# Changing a minibinder against a bacterial 4Fe-4S domain protein

The target was a bacterial 4Fe-4S binding domain-containing protein, possibly one domain of a longer chain. Its binding site combined helices, loops and short stretches of strand, mixing hydrophobic and polar side chains. The structures and all effects on binding are presumably sensible computational estimates, but none was measured.

Target sequence: MITLYINDQAIEAEAEITVLQVARARNIHIPTLCHHPALKPSGSCKVCAVAVEQSSGKKAVMLSCLLKVKPGLRLWTKGDEVHQARTRALMKLFDMAPMSERIHTLAEKEGITLPPAPDGCIRCRLCIRVCKEIIGKEALRMEKCDGRQMVIPDPERCIGCGTCANICPTQAITINEDGGVRAVSIRGTVFGRHALLRCQGCGKYYATEKQIRLMEERTAPHPQVKEHHNYCAHCAKLFSDRLQVLEKQPPRQQTNK

Starting binder sequence: MKNIIRLLVMSEKYDLYIVDINIDFEVVRAVNLSTDKVYTDPKEIKKALGDDYEIVQFIPVIN

In silico complex, binder last:
Amino acid sequence: MITLYINDQAIEAEAEITVLQVARARNIHIPTLCHHPALKPSGSCKVCAVAVEQSSGKKAVMLSCLLKVKPGLRLWTKGDEVHQARTRALMKLFDMAPMSERIHTLAEKEGITLPPAPDGCIRCRLCIRVCKEIIGKEALRMEKCDGRQMVIPDPERCIGCGTCANICPTQAITINEDGGVRAVSIRGTVFGRHALLRCQGCGKYYATEKQIRLMEERTAPHPQVKEHHNYCAHCAKLFSDRLQVLEKQPPRQQTNK
Amino acid sequence: MKNIIRLLVMSEKYDLYIVDINIDFEVVRAVNLSTDKVYTDPKEIKKALGDDYEIVQFIPVIN
């Protein structure tokens, strides 16, 4: 049996075990990421840092998963030296895996501030521009949130057309179609959920009702154009061919061209 | 292809086209659905589509 001191508390421990093992057996908190009880310790993540008193009386940072207990060992699992060491470790881990939810959760639990996780958006504004300039709905805007510019959706303005997802260069905006519903998402959160209509030619899902209403409002009274809104692109071609063959006088479009 | 806007359009002459529009909002490809002819030259695209074309549908590009 060996006597060591953790946070000024005397602890009796067996030889040939690590400080991390002793701390865990006594419910003393030492954070870890790369530790597994079935595996030899590696020291890779460095999150298990503790401050150890040296013979000089000064403190040095050591990894508790690799540090074996010794008679008279004095160490602390908290304090400025420990916080700084764990902050450096988590910043390095963040640099390597910035999207890891576990790294961000661990940092929050340890009172360590990391930069915001990358959200996949490069702030190019293409989605905003296309929704304003081509779609005409302005369902997306740029706002400053949490110290950075973010694309913020307005679900009521969204027609579910998916054009913003088409143009997004990093796929921060995506679409998913399932069960006759198109969901448009940004940063993993759905902001537009729309039922799909079926093509009158082939019955496949092709567009949202809001898409079709917008196209009907936007087009002048062109009977040939308006009827094409009811078909997917393939069937629109077939309908147009049939109309040209059957019609002796095509529906008059109030156009002079 | 990624980073495009894909539309079904009707030209001023009432021909159906599928058009691809780039990030600068320029039409970079047009396909006449009746003839299957593909246009990639900007001057030929403008001549084929005219100055005003009507958007018939927005087409998602799912990959």

The binder had 63 residues, so every residue numbered above 100 below belongs to the target. Each mutant was made from, and compared with, the best design so far, called the working design.

## Val61→Met and Ile62→Leu

Val61→Met with Ile62→Leu, in the binder's C-terminal loop, left the modelled interaction about as strong. Met61 kept valine's packing and backbone hydrogen bond with Asn166. Leu62 retained Ile175 and also reached Glu177, without evident benefit, and the starting sequence remained the working design.

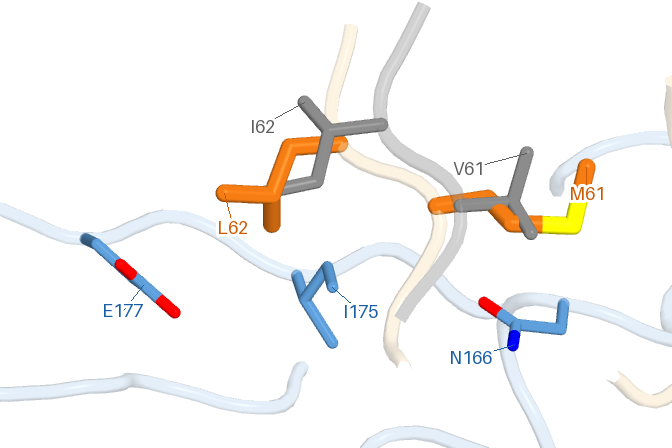
Val61→Met and Ile62→Leu beside Asn166, Ile175 and Glu177, with old side chains gray, new ones orange and target residues blue. Throughout, dashed lines are the polar contacts of just the one model drawn; the text follows the consensus of the predictions, so the two can differ.

## Lys2→Ile, Leu8→Pro and Met10→Ile

Together, Lys2→Ile, Leu8→Pro and Met10→Ile gave a poorer predicted binder, which could not be placed reliably. Lys2 had lacked a steady contact, but in the first strand Leu8 had grazed Ala233 and Ala236, and Met10 had packed against Val225 and His228. Proline lacks the backbone NH used in strand pairing, making it a plausible but unproven cause.

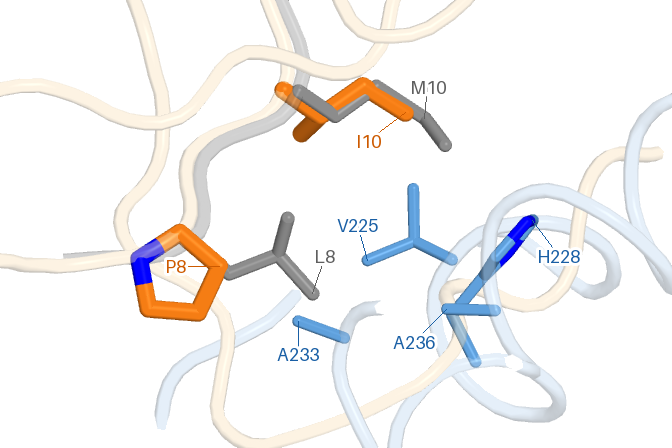
Leu8→Pro and Met10→Ile laid onto the earlier pose, near Val225, His228, Ala233 and Ala236.

## Val61→Pro

With Val61→Pro alone, the modelled interaction got weaker. Valine had formed a backbone hydrogen bond to Asn166, whereas the mutant had no dependable pose. Since methionine had been tolerated, proline's missing NH or restricted backbone probably interfered with that bond.

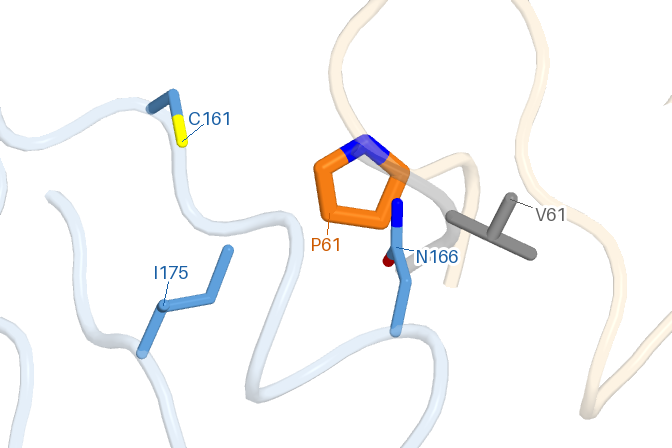
Val61→Pro near Cys161, Asn166 and Ile175.

## Ile5→Lys, Ser34→Thr and Glu54→Asp

The mutant carrying Ile5→Lys, Ser34→Thr and Glu54→Asp was a poorer predicted binder, with an uncertain placement. Ile5 had rested on Val130, Thr163 and Ile167, a largely nonpolar patch likely to suit a charged lysine badly. Ser34 had only brushed Asp241, but shortening Glu54, which had hydrogen-bonded to His222, may also have mattered.

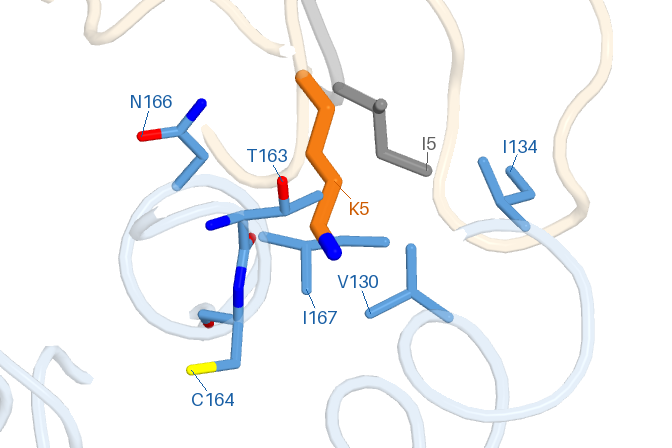
Ile5→Lys laid onto the earlier pose, near Val130, Ile134, Thr163 and Ile167.

## Ile4→Lys, Asp52→Trp and Pro60→Asn

The modelled interaction weakened with Ile4→Lys, Asp52→Trp and Pro60→Asn, and no reliable pose emerged. Among these loop residues, Ile4 and Pro60 had made only glancing contacts around Asn166, and Asp52 no steady ones. Losing proline might have loosened the neighboring backbone, but the contacts did not settle the cause.

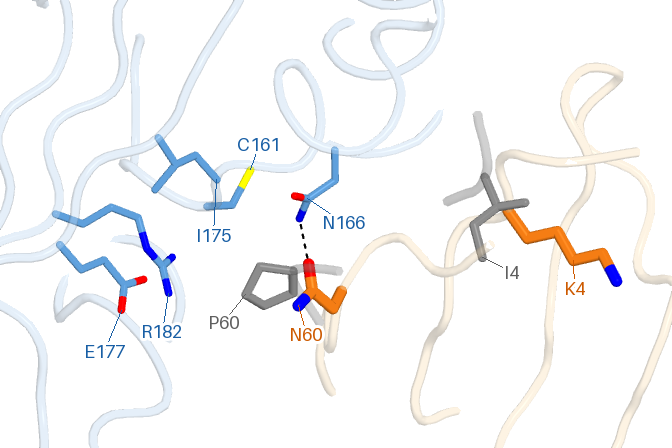
Ile4→Lys and Pro60→Asn near Cys161, Asn166, Ile175, Glu177 and Arg182.

## Glu54→Leu

Glu54→Leu, in the binder's fifth strand, produced a far better predicted binder and became the working design. Glutamate had packed against Thr219 and His222 and hydrogen-bonded to the histidine, while leucine kept only the His222 packing. Elsewhere, Met10 and Tyr14 gained Gln224 and Leu16 gained Ser240, although Gln57 lost its bond to the His228 backbone.

Burying a carboxylate means stripping away its water, a cost that a hydrogen bond may not repay. Leucine probably avoided that cost while offering a nonpolar surface to the histidine ring.

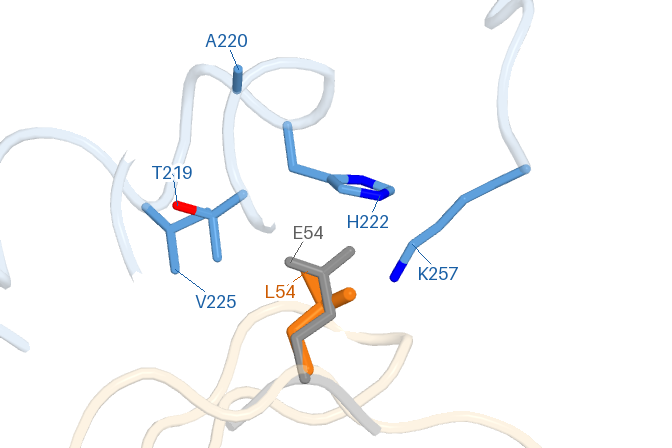
Glu54→Leu near Thr219, His222 and Val225.

## Leu8→Phe, Val61→Ile and Ile62→Leu

Combining Leu8→Phe, Val61→Ile and Ile62→Leu made the modelled interaction stronger, and all three were carried forward. Phe8 packed against Ala233 and Ala236, which leucine had scarcely reached; such small side chains can leave room for a ring. Ile61 preserved the Asn166 contacts, and Leu62 again added Glu177. Met10 gained His228, Leu33 gained Ala233, and Leu16 traded Ser240 for Lys237. Phe8 was the likeliest contributor, since Leu62 had appeared earlier without benefit, but it was not tested alone.

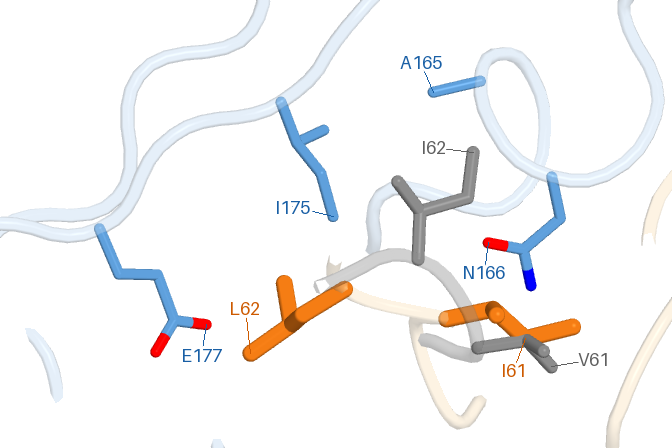
Val61→Ile and Ile62→Leu near Asn166, Ile175 and Glu177.

## Ile4→Val and Ile21→Met

A better predicted binder came from Ile4→Val with Ile21→Met, and it became the working design. Val4 skimmed Asn166 and Ile167 as isoleucine had. In the second strand, Met21 reached Ile134 where Ile21 had made no steady contact, perhaps because methionine is longer and more flexible. Val56 also gained a backbone hydrogen bond to His229. Neither change could be credited separately.

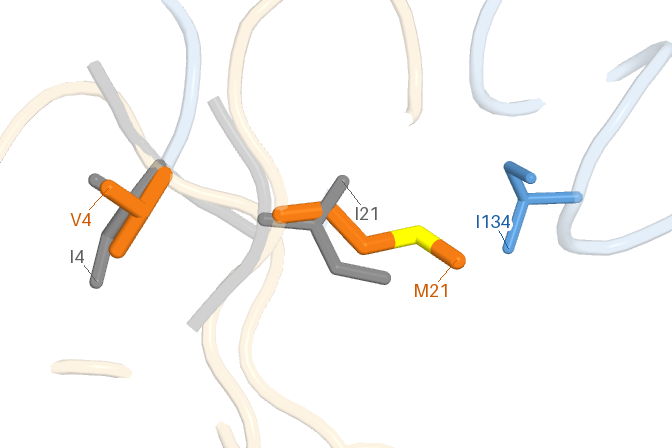
Ile4→Val and Ile21→Met, with the target's Ile134.

## Lys2→Arg and Pro42→Ala

Lys2→Arg with Pro42→Ala made no real difference to predicted binding and was not kept. Arginine preserved lysine's charge and faint contact with Asn166, while position 42, in a helix, stayed clear of the target. Leu54 lost Val225 and Val56 lost His228, apparently at little cost.

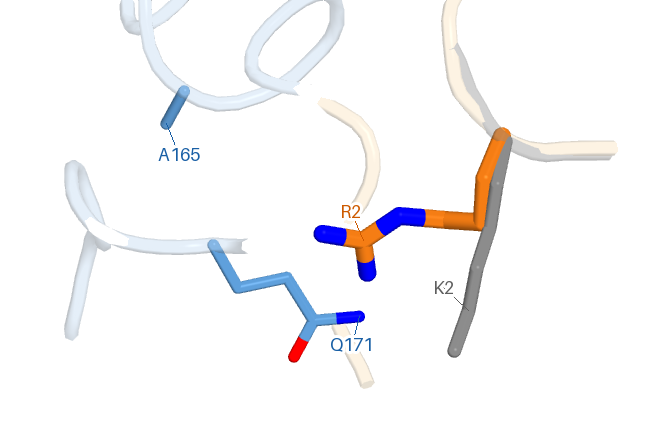
Lys2→Arg near Ala165 and Gln171.

## Lys2→Arg, Ala48→Val and Asp52→Asn

The modelled interaction held level with Lys2→Arg, Ala48→Val and Asp52→Asn. Arg2 again only grazed Asn166, and positions 48 and 52 had no steady contacts before or after. Gln57 picked up Ile212, but the working design stayed in place.

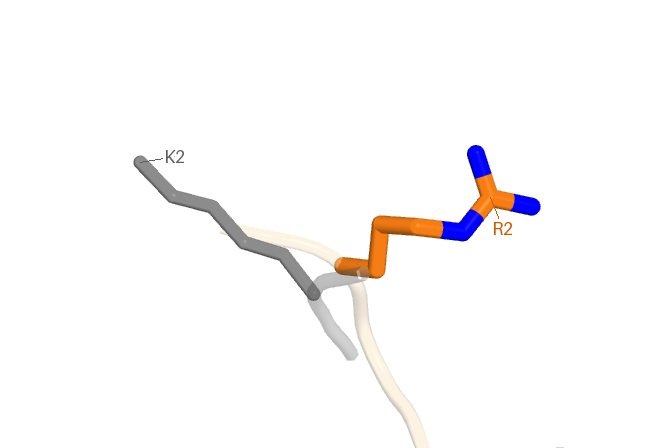
Lys2→Arg, with no target residue close enough to draw.

## Val19→Ile

Val19→Ile gave a comparable predicted binder and was set aside. Neither side chain engaged the target from this second-strand position, and both are branched residues suited to strands. Leu54 lost Gln224 without apparent consequence.

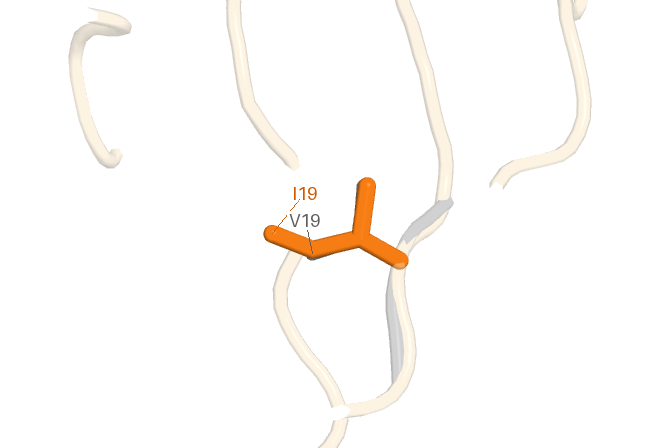
Val19→Ile, with no target residue within drawing range.

## Val56→Leu

After Val56→Leu, predicted binding was about the same, so valine stayed. It had packed against Val225 and His228 and made a backbone hydrogen bond to His229, whereas leucine kept only Val225. Met10 and Leu54 also lost Gln224. The contacts did not explain why these losses cost so little.

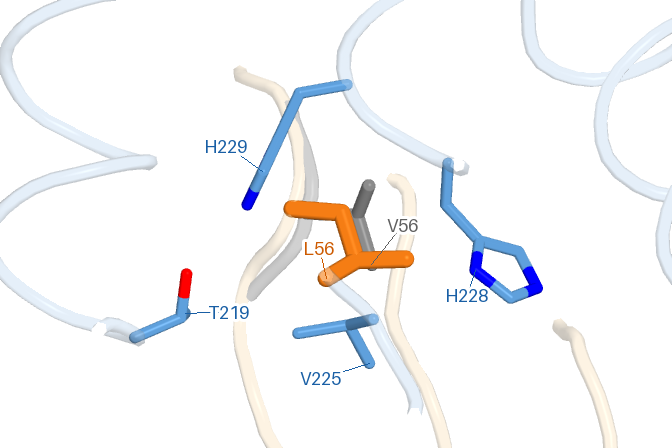
Val56→Leu near Thr219, Val225, His228 and His229.

## Met1→Gly and Ala48→Val

Met1→Gly and Ala48→Val neither strengthened nor weakened the modelled interaction, and were not adopted. Gly1 lightly touched Asn166 and Gln171, where methionine had made no steady contact. Position 48 remained outside the interface, and Val56 lost Val225.

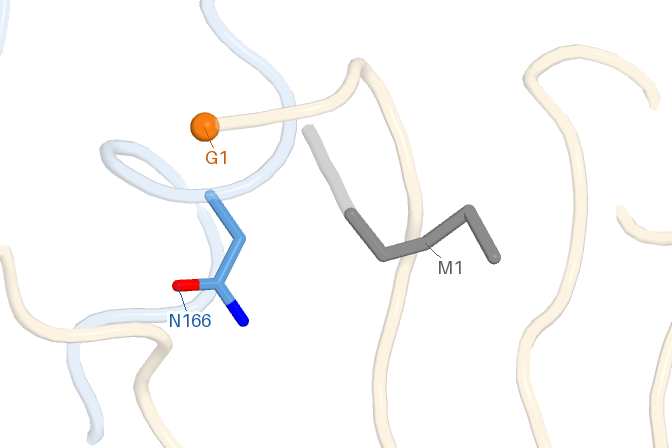
Met1→Gly near Asn166, with the old binder laid onto the new pose.

## Arg6→Glu, Phe8→Ile and Phe25→Ile

Arg6→Glu, Phe8→Ile and Phe25→Ile yielded a far poorer predicted binder, with no trustworthy pose. Phe8 had covered Ala233 and Ala236, and Phe25, in a loop, had lain across Arg129, Val130, Glu133 and Ile134. Smaller isoleucines probably covered these helical surfaces less well, although reversing the charge of Arg6, at the edge of Asn166, could have contributed.

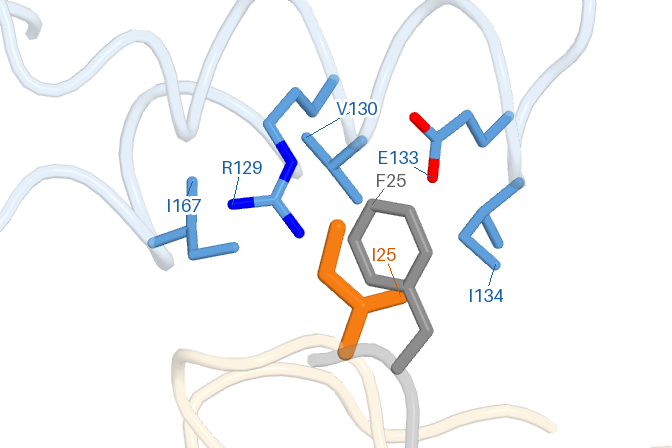
Phe25→Ile near Arg129, Val130, Glu133 and Ile134.

## Lys2→Arg, Tyr14→Asp and Ala48→Val

Predicted binding barely moved with Lys2→Arg, Tyr14→Asp and Ala48→Val, leaving the working design as it was. Asp14 contacted Gln224 as tyrosine had, suggesting that this second-strand position did not need a ring. Arg2 brushed Gln171 as well as Asn166, and Val48 made no steady contact. Leu54 lost Gln224, while Val56 lost Val225 and its His229 bond.

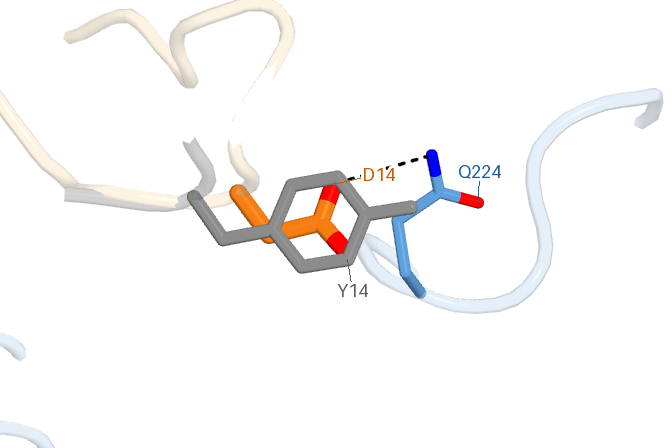
Tyr14→Asp beside Gln224.

## Arg6→Lys and Ile59→Asn

The modelled interaction got much weaker with Arg6→Lys and Ile59→Asn. Ile59 had bonded to Asn166 through its backbone, and Asn59 hydrogen-bonded to Asn166 and the Cys161 backbone. However, Lys6 lost arginine's slight touch on Asn166, Asn3 lost its backbone bond to that residue, Leu33 lost Ala233 and Leu54 lost Gln224. A polar residue in the fifth strand may have disturbed the backbone's fit, though both losing mutants with a change at position 6 also leave arginine's role open.

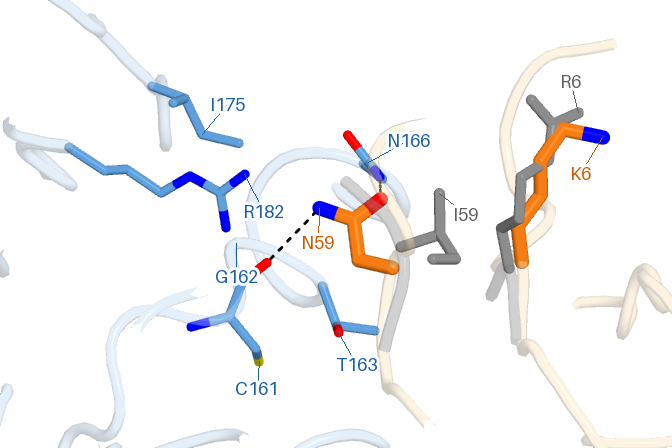
Arg6→Lys and Ile59→Asn near Cys161, Gly162, Thr163 and Asn166.

## Asp52→Asn

On its own, Asp52→Asn gave an equivalent predicted binder and was not retained. Neither residue contacted the target steadily, so the charge on this loop seemed unimportant.

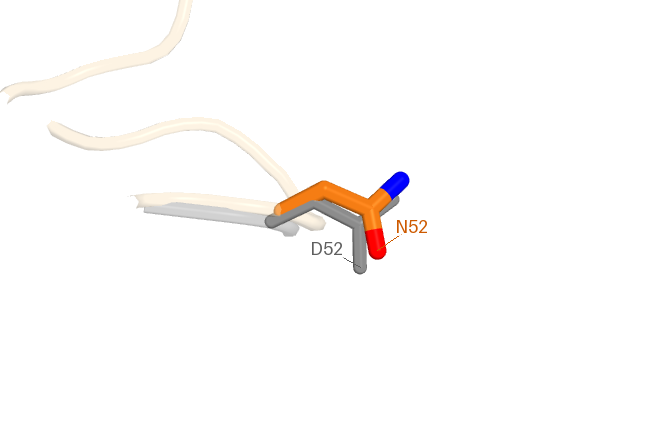
Asp52→Asn, with no target residue near enough to show.

## Ile5→Leu and Phe8→Gln

Ile5→Leu with Phe8→Gln made a much poorer predicted binder. Leu5 retained isoleucine's contacts with Val130, Ile134, Thr163 and Ile167, but Gln8 kept only Ala233. Met10 lost His228, Leu16 lost Lys237 and Leu33 lost Ala233, and a new salt bridge from Asp36 to Lys237 did not compensate. Those lost contacts had arrived alongside Phe8, suggesting that the ring supported its neighbors, although an effect of Leu5 could not be excluded.

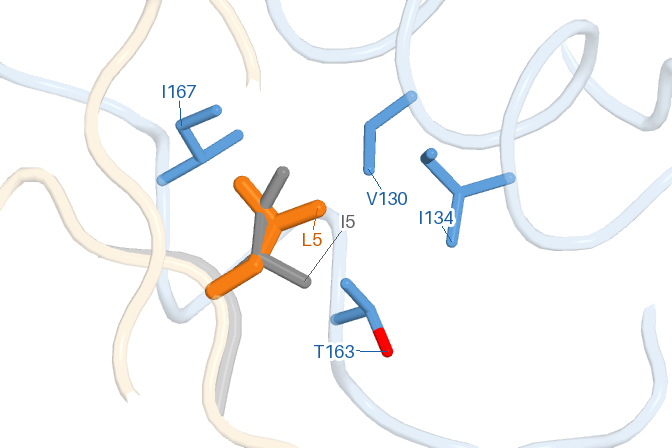
Ile5→Leu near Val130, Ile134, Thr163 and Ile167.

## The final design

The best design carried Ile4→Val, Leu8→Phe, Ile21→Met, Glu54→Leu, Val61→Ile and Ile62→Leu. It was a far better predicted binder than the start, with a confidently modelled interface.

Final binder sequence: MKNVIRLFVMSEKYDLYIVDMNIDFEVVRAVNLSTDKVYTDPKEIKKALGDDYLIVQFIPILN

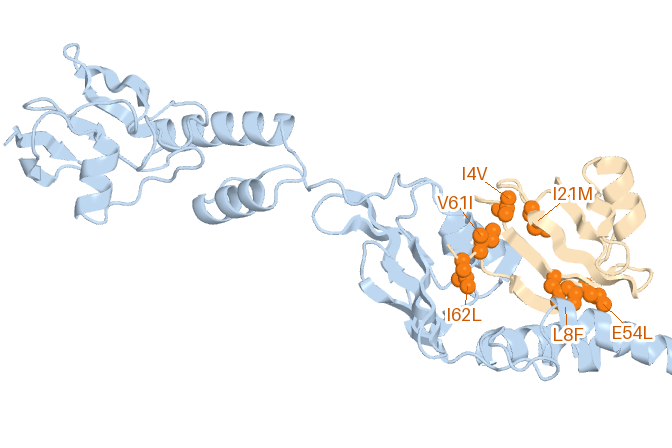
The final complex, with the target pale blue, the binder pale orange and side chains differing from the start as orange spheres.

## What this target wants

The predictions favored broad nonpolar packing. The clearest preference was leucine over glutamate at binder position 54, beside His222. Evidence from combined changes supported an aromatic ring at 8 over Ala233 and Ala236, and hydrophobic residues around Val130 and Ile134: Ile5, Met21 and Phe25. Met10, Leu16 and Phe58 also carried the modelled interface, though none was tested alone.

The predictions also favored preserving the backbone hydrogen bonds from positions 3, 59 and 61 to Asn166. Proline at 61 was disfavored by itself, while lysine at 5, proline, isoleucine or glutamine at 8, and asparagine at 59 appeared only in poorer predicted binders, always with other changes. Positions 1, 14, 19, 42 and 48 tolerated the changes tried, and added polar contacts did not reliably strengthen the modelled interaction.